Student: The target is a dinitrogenase iron-molybdenum cofactor biosynthesis domain-containing protein from Methanobacteriales: MFGRYRFGSIEYGNKEYNHDIIVHIDGSVSKREKSLSREKYGTSHILSDREIEKLVNENPDVLVVGCGEVGALKVSDEAKNLVKENGIKLVSLPTPEAIKKFNKLKKEGKKVNALIHVTC

The starting binder is a nanobody: QVQLQESGGGLVQAGGSLRLSCAASGRTFSIYAMGWFRQAPGTEREFVAAIGRSSGRTYYADSVKGRFTISIDKAKNTVYLQMNSLKPEDTAVYYCAAFARVEEYEILTYWGQGTQVTVSS

This is the structural model for those sequences.
């Protein structure tokens, strides 16, 4: 479950992260691989299909993207198409709202994973 | 669906000040926040500042804290960036951004065309 969020910092489980994270269906946490989007688009502010490919391959019911405090992370059309093609529901929201939605879906028994942008 | 018009860029000496403006038009009711990004040649577009439309809560990049102030005129859907104590490192194209809710679980960012800010030594 996600806990406290503040600009630049996010809690998941009993750990605090000061960088963008991925939360897998099994509850494990890894660091966002920003280079995969930077290589494709020249920026990590556009989320590529390459970056979310492993999350899609986990076959969640819902992929949650926390787009930053104000939502400055853009989900690319290629990423949206990849999610849609695999029958996965995409939720892309400002991070404070995204983590609440994630926790709700998890409590409802849905298979969910997430990519969380923690700054803007 | 949302159009942004920036103004206020230009040439200024180091230590000087500029004020940028950005007016939003179109489907402005969907906007929940506005902000500024900048991009220097050969670099990634970087966050500068943002403000929540309803909350008035502000966010700043560390490199501009204490020097730049973001504000919003909610009635005019216009965001301002007051830039004080400008440095040559602040030289960039400054882009206005509007963050909008377009579906229940979908947000979108609208961008202006950018305005050049040049800070000379």
């Amino acid at each position: 479950m996600f806990g406290r969020y503040r600009f630049g910092s996010i809690e998941y489980g009993n750990k605090e992260y000061n960088h963008d994270i991925i939360v897998h269906i099994d509850g494990s946490v890894s660091k966002r691989e920003k280079s995969l989007s930077r290589e494709k688009y020249g920026t990590s502010h556009i989320l590529s299909d390459r970056e979310i490919e492993k999350l899609v391959n986990e076959n969640p019911d819902v992929l949650v993207v926390g787009c930053g405090e104000v939502g400055a992370l853009k989900v690319s059309d290629e990423a949206k198409n990849l999610v849609k093609e695999n029958g996965i529901k995409l939720v892309s929201l400002p991070t404070p709202e995204a983590i609440k939605k994630f926790n709700k879906l998890k409590k409802e028994g849905k298979k969910v994973n997430a990519l969380i942008h923690v700054t803007c | 669906q949302v159009q942004l018009q920036e103004s206020g860029g230009g040439l200024v000496q180091a230590g000087g000040s500029l004020r940028l403006s950005c007016a939003a038009s179109g489907r402005t009711f969907s906007i929940y926040a506005m902000g500024w990004f900048r991009q220097a040649p050969g670099t990634e577009r970087e966050f500068v500042a943002a403000i929540g439309r309803s909350s008035g809560r502000t966010y700043y990049a560390d490199s501009v804290k204490g020097r730049f102030t973001i504000s919003i005129d909610k009635a005019k859907n216009t965001v301002y960036l007051q830039m004080n104590s400008l440095k040559p490192e602040d030289t960039a194209v400054y882009y206005c951004a509007a963050f909008a809710r377009v579906e229940e679980y979908e947000i979108l960012t609208y961008w202006g065309q950018g305005t050049q800010v040049t800070v000379s030594s």

Where do they meet?

Tutor: The nanobody covers the target's loop around E69, V70, G71 and A72, and the strand from L90 to L93, followed by P94. Charged target residues, including R38, K80, E97 and K101, surround this patch. Numbering is sequential along each chain. Every structure and binding outcome here is a prediction, with nothing measured. Each candidate is compared with the baseline, the best design so far.

Student: In the binder's CDR3, E106 forms a salt bridge with target K80. What does E106→G do?

Tutor: It is predicted to weaken binding, and no reliable pose emerges. Glycine removes the charge and loosens the backbone, and either could matter.

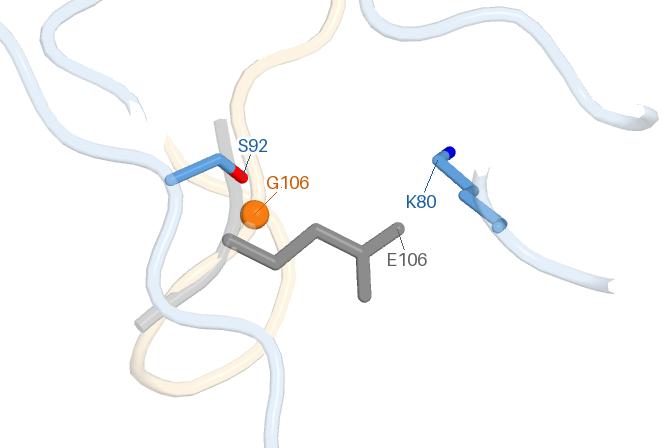
E106→G near target K80 and S92, with the old side chain in gray, the new in orange and target residues in blue. These views use one predicted model apiece and draw its polar contacts as dashes; the text counts only contacts that most of the models share.

Student: What about Y32→S/Y105→R? Y32, in CDR1, hydrogen-bonds to the target's V70 backbone and rests against V70 and P94. Y105, in CDR3, lies along target K89, V91, L93 and K101, with hydrogen bonds to S92 and K101.

Tutor: Predicted binding weakens, and the placement becomes uncertain. Both aromatic rings are gone, and arginine may be repelled by the target lysines, but the two effects cannot be separated.

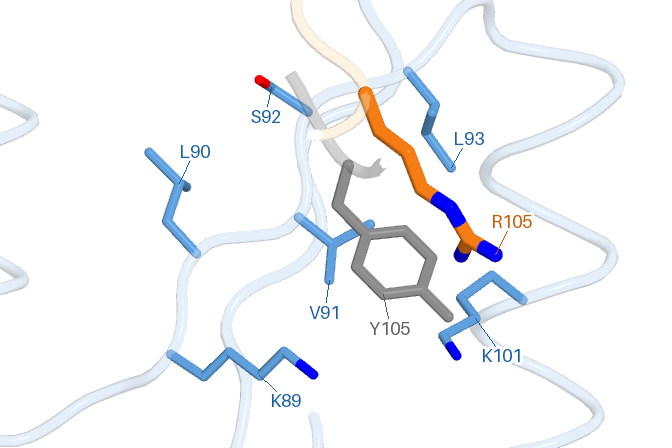
Y105→R beside the target's K89 to L93 stretch and K101.

Student: F99, in CDR3, covers target V70, G71 and A72. How does Y32→H/F99→Y fare?

Tutor: This candidate is predicted to weaken binding greatly, with no dependable pose. Histidine may fall short of the V70 backbone, or the added hydroxyl at 99 may lack room. Either replacement could be responsible.

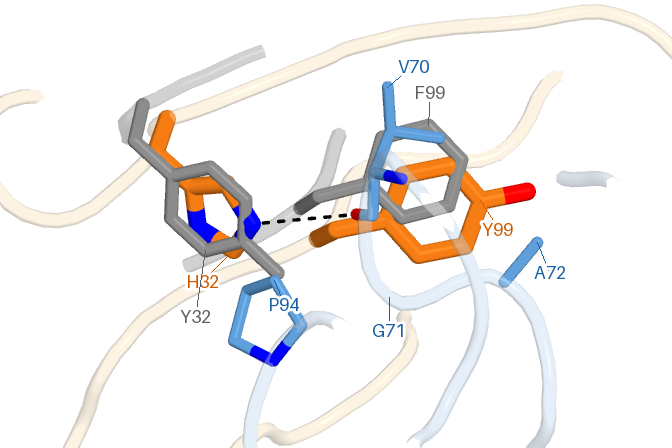
F99→Y and Y32→H around target V70, G71, A72 and P94.

Student: And F29→S/T109→N? F29, in CDR1, has no lasting target contact, while T109, in CDR3, only grazes target G71.

Tutor: The pair is predicted to strengthen binding and becomes the baseline. N109 hydrogen-bonds to the G71 backbone, while S29 still has no lasting contact. An amide suits exposed backbone, making N109 a plausible cause, though neither replacement is tested alone.

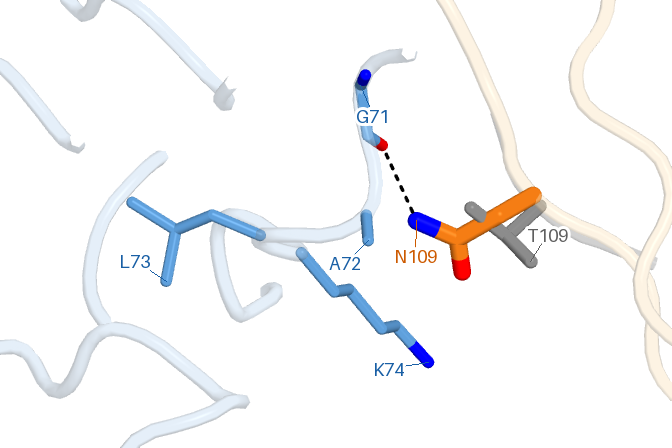
T109→N beside target G71, A72, L73 and K74.

Student: Binder I107, in CDR3, nestles against target C67, G71, L93 and P94, and E106 pairs with K80. What happens with E106→T/I107→M?

Tutor: Weaker binding is predicted. T106 merely brushes target S92, M107 keeps only L93 and P94, and binder Y32 loses its hydrogen bond. Losing the salt bridge fits the glycine result, but methionine's different shape may also contribute.

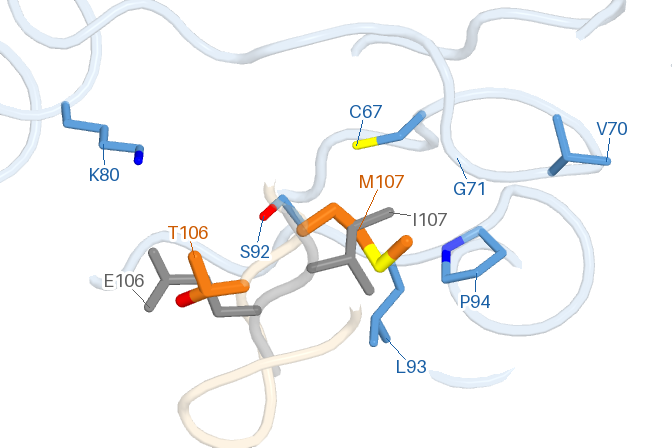
I107→M and E106→T with target C67, G71, K80, S92, L93 and P94.

Student: How about A33→W/Y59→F? A33, in CDR1, touches target V70. Y59, in CDR2, contacts target F7, E69 and V70 and hydrogen-bonds to E69.

Tutor: Together they are predicted to weaken binding. W33 still touches V70, but F59 loses that contact and the hydrogen bond, and binder A50 also parts from V70. The missing hydroxyl or crowding by tryptophan could explain it.

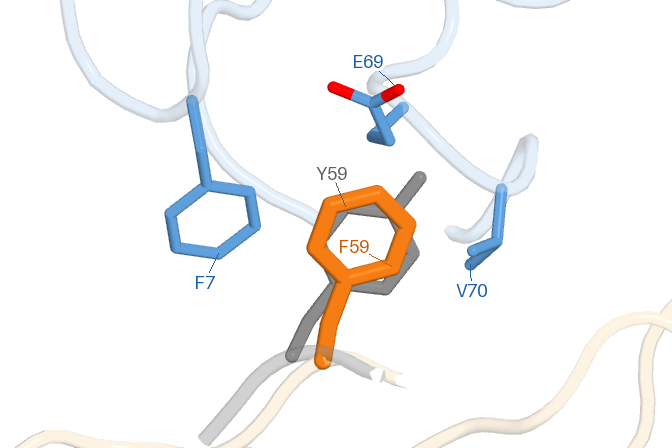
Y59→F beside target F7, E69 and V70.

Student: G52, in CDR2, has no persistent contact with the target. What does G52→Y give?

Tutor: It is predicted to strengthen binding, so it joins the baseline. Y52 hydrogen-bonds to the target's E69 backbone and leans on V70. Tyrosine probably fills vacant space, covering a nonpolar side chain while satisfying a polar backbone group.

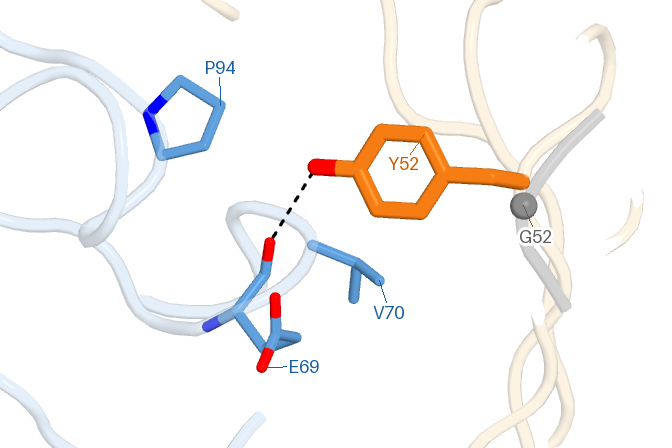
G52→Y with target E69, V70 and P94.

Student: Binder N109 now hydrogen-bonds to the backbone of target G71 and A72. What about N109→Y?

Tutor: Predicted binding weakens sharply. Y109 bonds to the G71 and L73 backbone and touches G71, A72 and K74, but binder I107 loses a backbone hydrogen bond with target S92. The bulky ring may pull CDR3 away from the strand, a cost the new contacts apparently cannot repay.

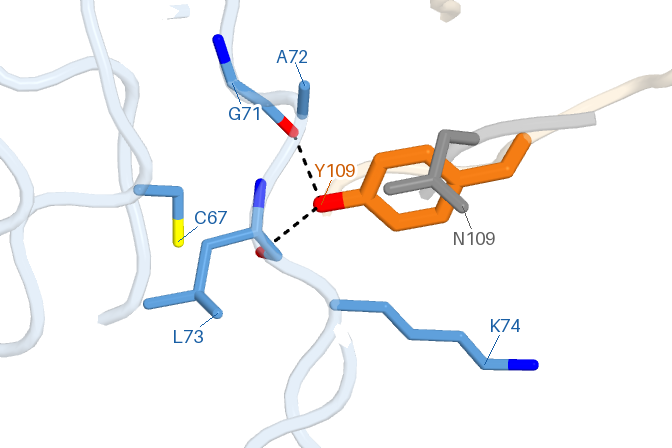
N109→Y among target C67, G71, A72, L73 and K74.

Student: Binder F99 still lies over target V70, G71 and A72. What does F99→M do?

Tutor: The prediction is weaker binding. M99 keeps only A72, and framework contacts rearrange, with binder F47 leaving target F7. A flexible chain probably covers this loop less well than a flat ring.

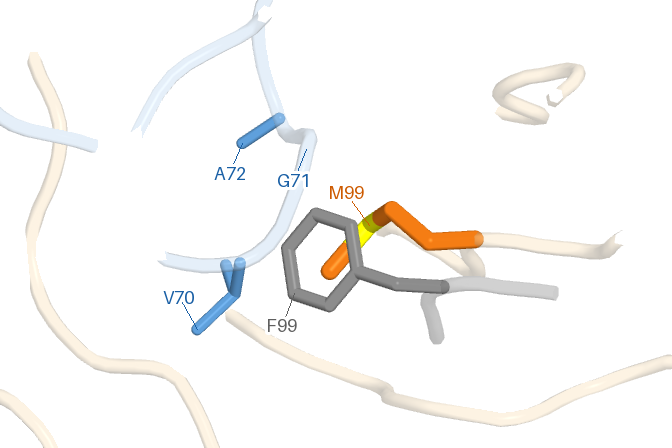
F99→M over target V70, G71 and A72.

Student: And Y32→W/F99→E, replacing both of those binder residues that meet target V70?

Tutor: That is predicted to weaken binding severely, leaving no trustworthy pose. Glutamate puts a charge against a largely nonpolar patch, and tryptophan lacks tyrosine's hydroxyl. Both are possible causes.

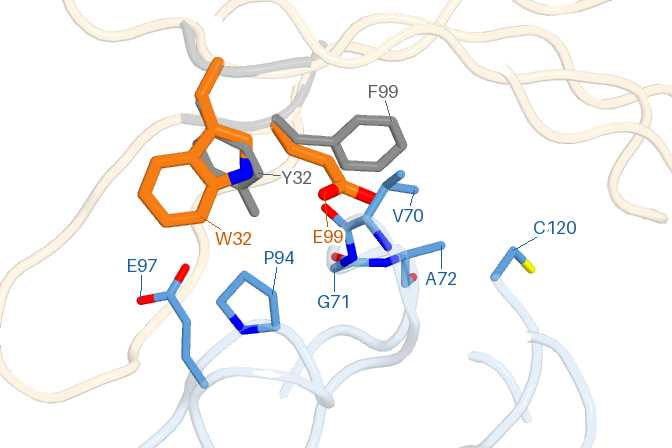
F99→E and Y32→W, overlaid on the earlier design's pose, with target V70, G71, A72, P94, E97 and C120.

Student: R101, in CDR3, makes a salt bridge with target E97. How does R101→D fare?

Tutor: A large weakening of binding is predicted, and the nanobody has no well-defined placement. Aspartate would face another negative charge, so attraction likely turns into repulsion.

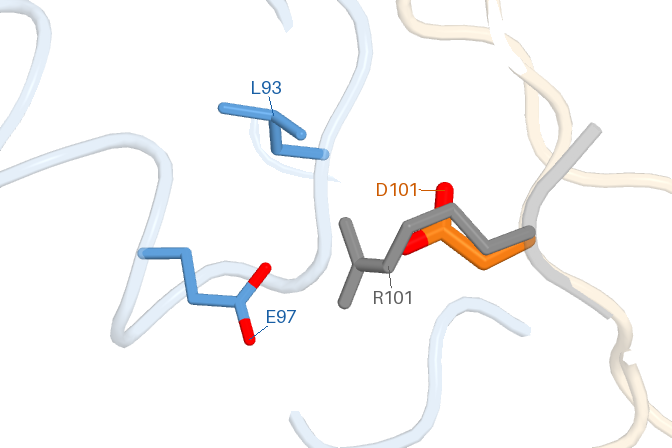
R101→D near target L93 and E97.

Student: Binder I107 touches target C67, G71, L93 and P94, and its backbone bonds to S92. What about I107→V?

Tutor: Predicted binding is essentially unchanged, and the baseline keeps isoleucine. V107 gives up C67 and G71 but holds L93, P94 and the S92 bond. A smaller branched side chain seems sufficient.

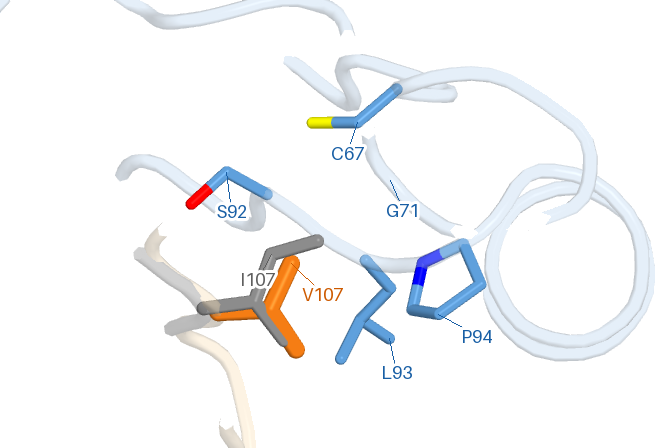
I107→V with target C67, G71, S92, L93 and P94.

Student: What of Y59→H/F99→W? Binder Y59 spans target F7, E69 and V70 and bonds to E69, while F99 covers V70 to A72.

Tutor: The combination is predicted to weaken binding substantially. H59 only touches E69, without the hydrogen bond. W99 keeps the loop contacts and adds a bond to the G71 backbone, yet binder F37 and F47 lose target C120 and F7, respectively. The larger ring may shift the nanobody, though histidine could account for the loss too.

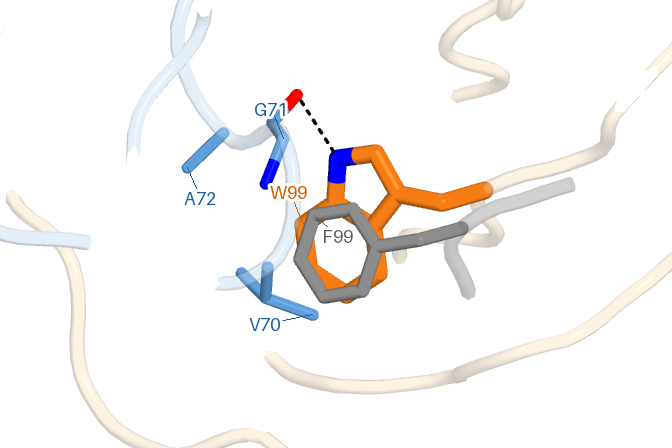
F99→W over target V70, G71 and A72.

Student: L108, in CDR3, makes only glancing contact with target K80. What happens with L108→D?

Tutor: Binding is predicted to strengthen, and D108 enters the baseline. It forms a salt bridge with target K74. Although a few nonpolar contacts elsewhere drop away, an acid seems to suit this lysine-lined edge better than leucine.

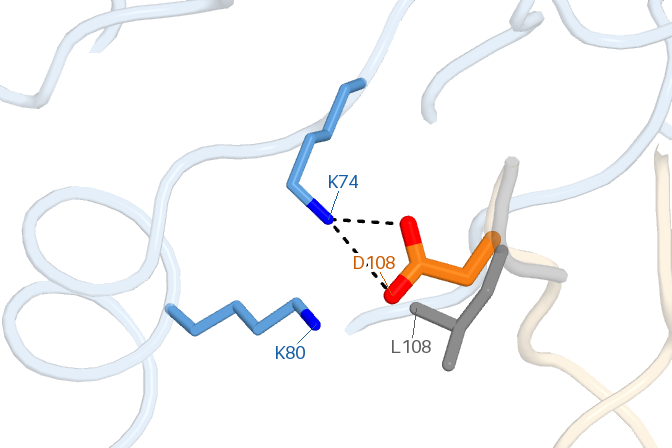
L108→D near target K74 and K80.

Student: On this baseline, binder I107 touches target C67, L93 and P94 and bonds to S92. What does I107→V do here?

Tutor: It makes no appreciable difference to predicted binding, so I107 stays. Valine retains all those contacts, suggesting that isoleucine's extra carbon contributes little.

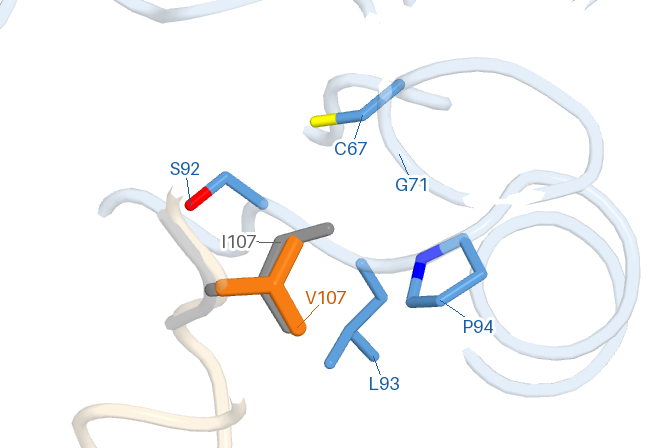
I107→V in the D108 design, with target C67, G71, S92, L93 and P94.

Student: And F99→L, where the binder's ring meets target V70, G71 and A72?

Tutor: It is predicted to weaken binding markedly. L99 touches V70 and A72 but misses G71, and binder Y105 loses its hydrogen bond to target K101. Methionine also misses G71, so a flat ring may fit best over this glycine. The contacts do not explain why the loss is so large.

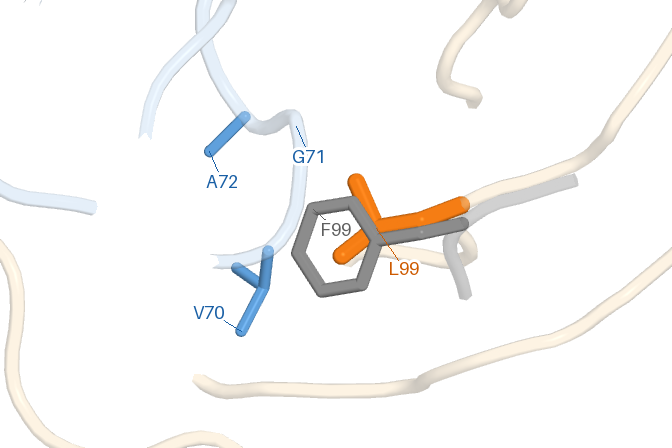
F99→L over target V70, G71 and A72.

Student: Which design comes out best overall?

Tutor: The one carrying F29→S/G52→Y/L108→D/T109→N, which has a confidently modelled interface and is predicted to bind far more strongly than the start: QVQLQESGGGLVQAGGSLRLSCAASGRTSSIYAMGWFRQAPGTEREFVAAIYRSSGRTYYADSVKGRFTISIDKAKNTVYLQMNSLKPEDTAVYYCAAFARVEEYEIDNYWGQGTQVTVSS

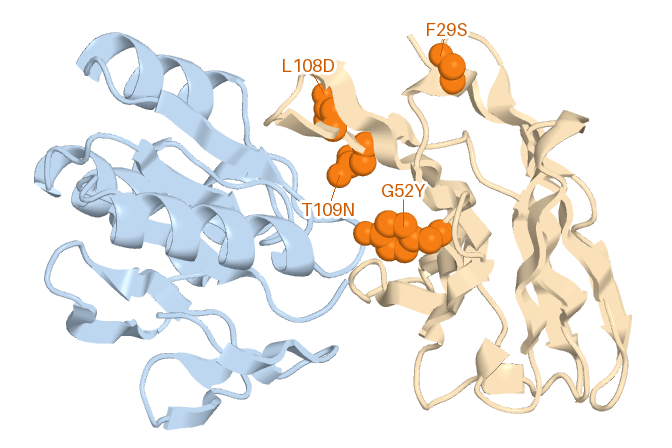
The final complex, with the target pale blue, the binder pale orange and side chains differing from the start as orange spheres.

Student: So what does this target want from a binder?

Tutor: The predictions favor aromatic cover for the target's E69 to A72 loop: phenylalanine at binder 99 and tyrosine at 52. Tyrosines at 32 and 59 add hydrogen bonds, though they are only tested in paired replacements. A compact amide at 109 suits the loop's backbone.

Along the target strand, they favor keeping binder Y105 and a branched nonpolar residue, isoleucine or valine, at 107, both bonded through their backbones to S92. Around the rim they favor opposite charges: binder R101 with target E97, E106 with K80, and D108 with K74. In the framework, binder F37 and F47 rest on target C120 and E44 pairs with R38, but none of these is varied.

They disfavor an acid at binder 101, glycine at 106, methionine or leucine at 99, and a bulky tyrosine at 109, even though it touches more of the target.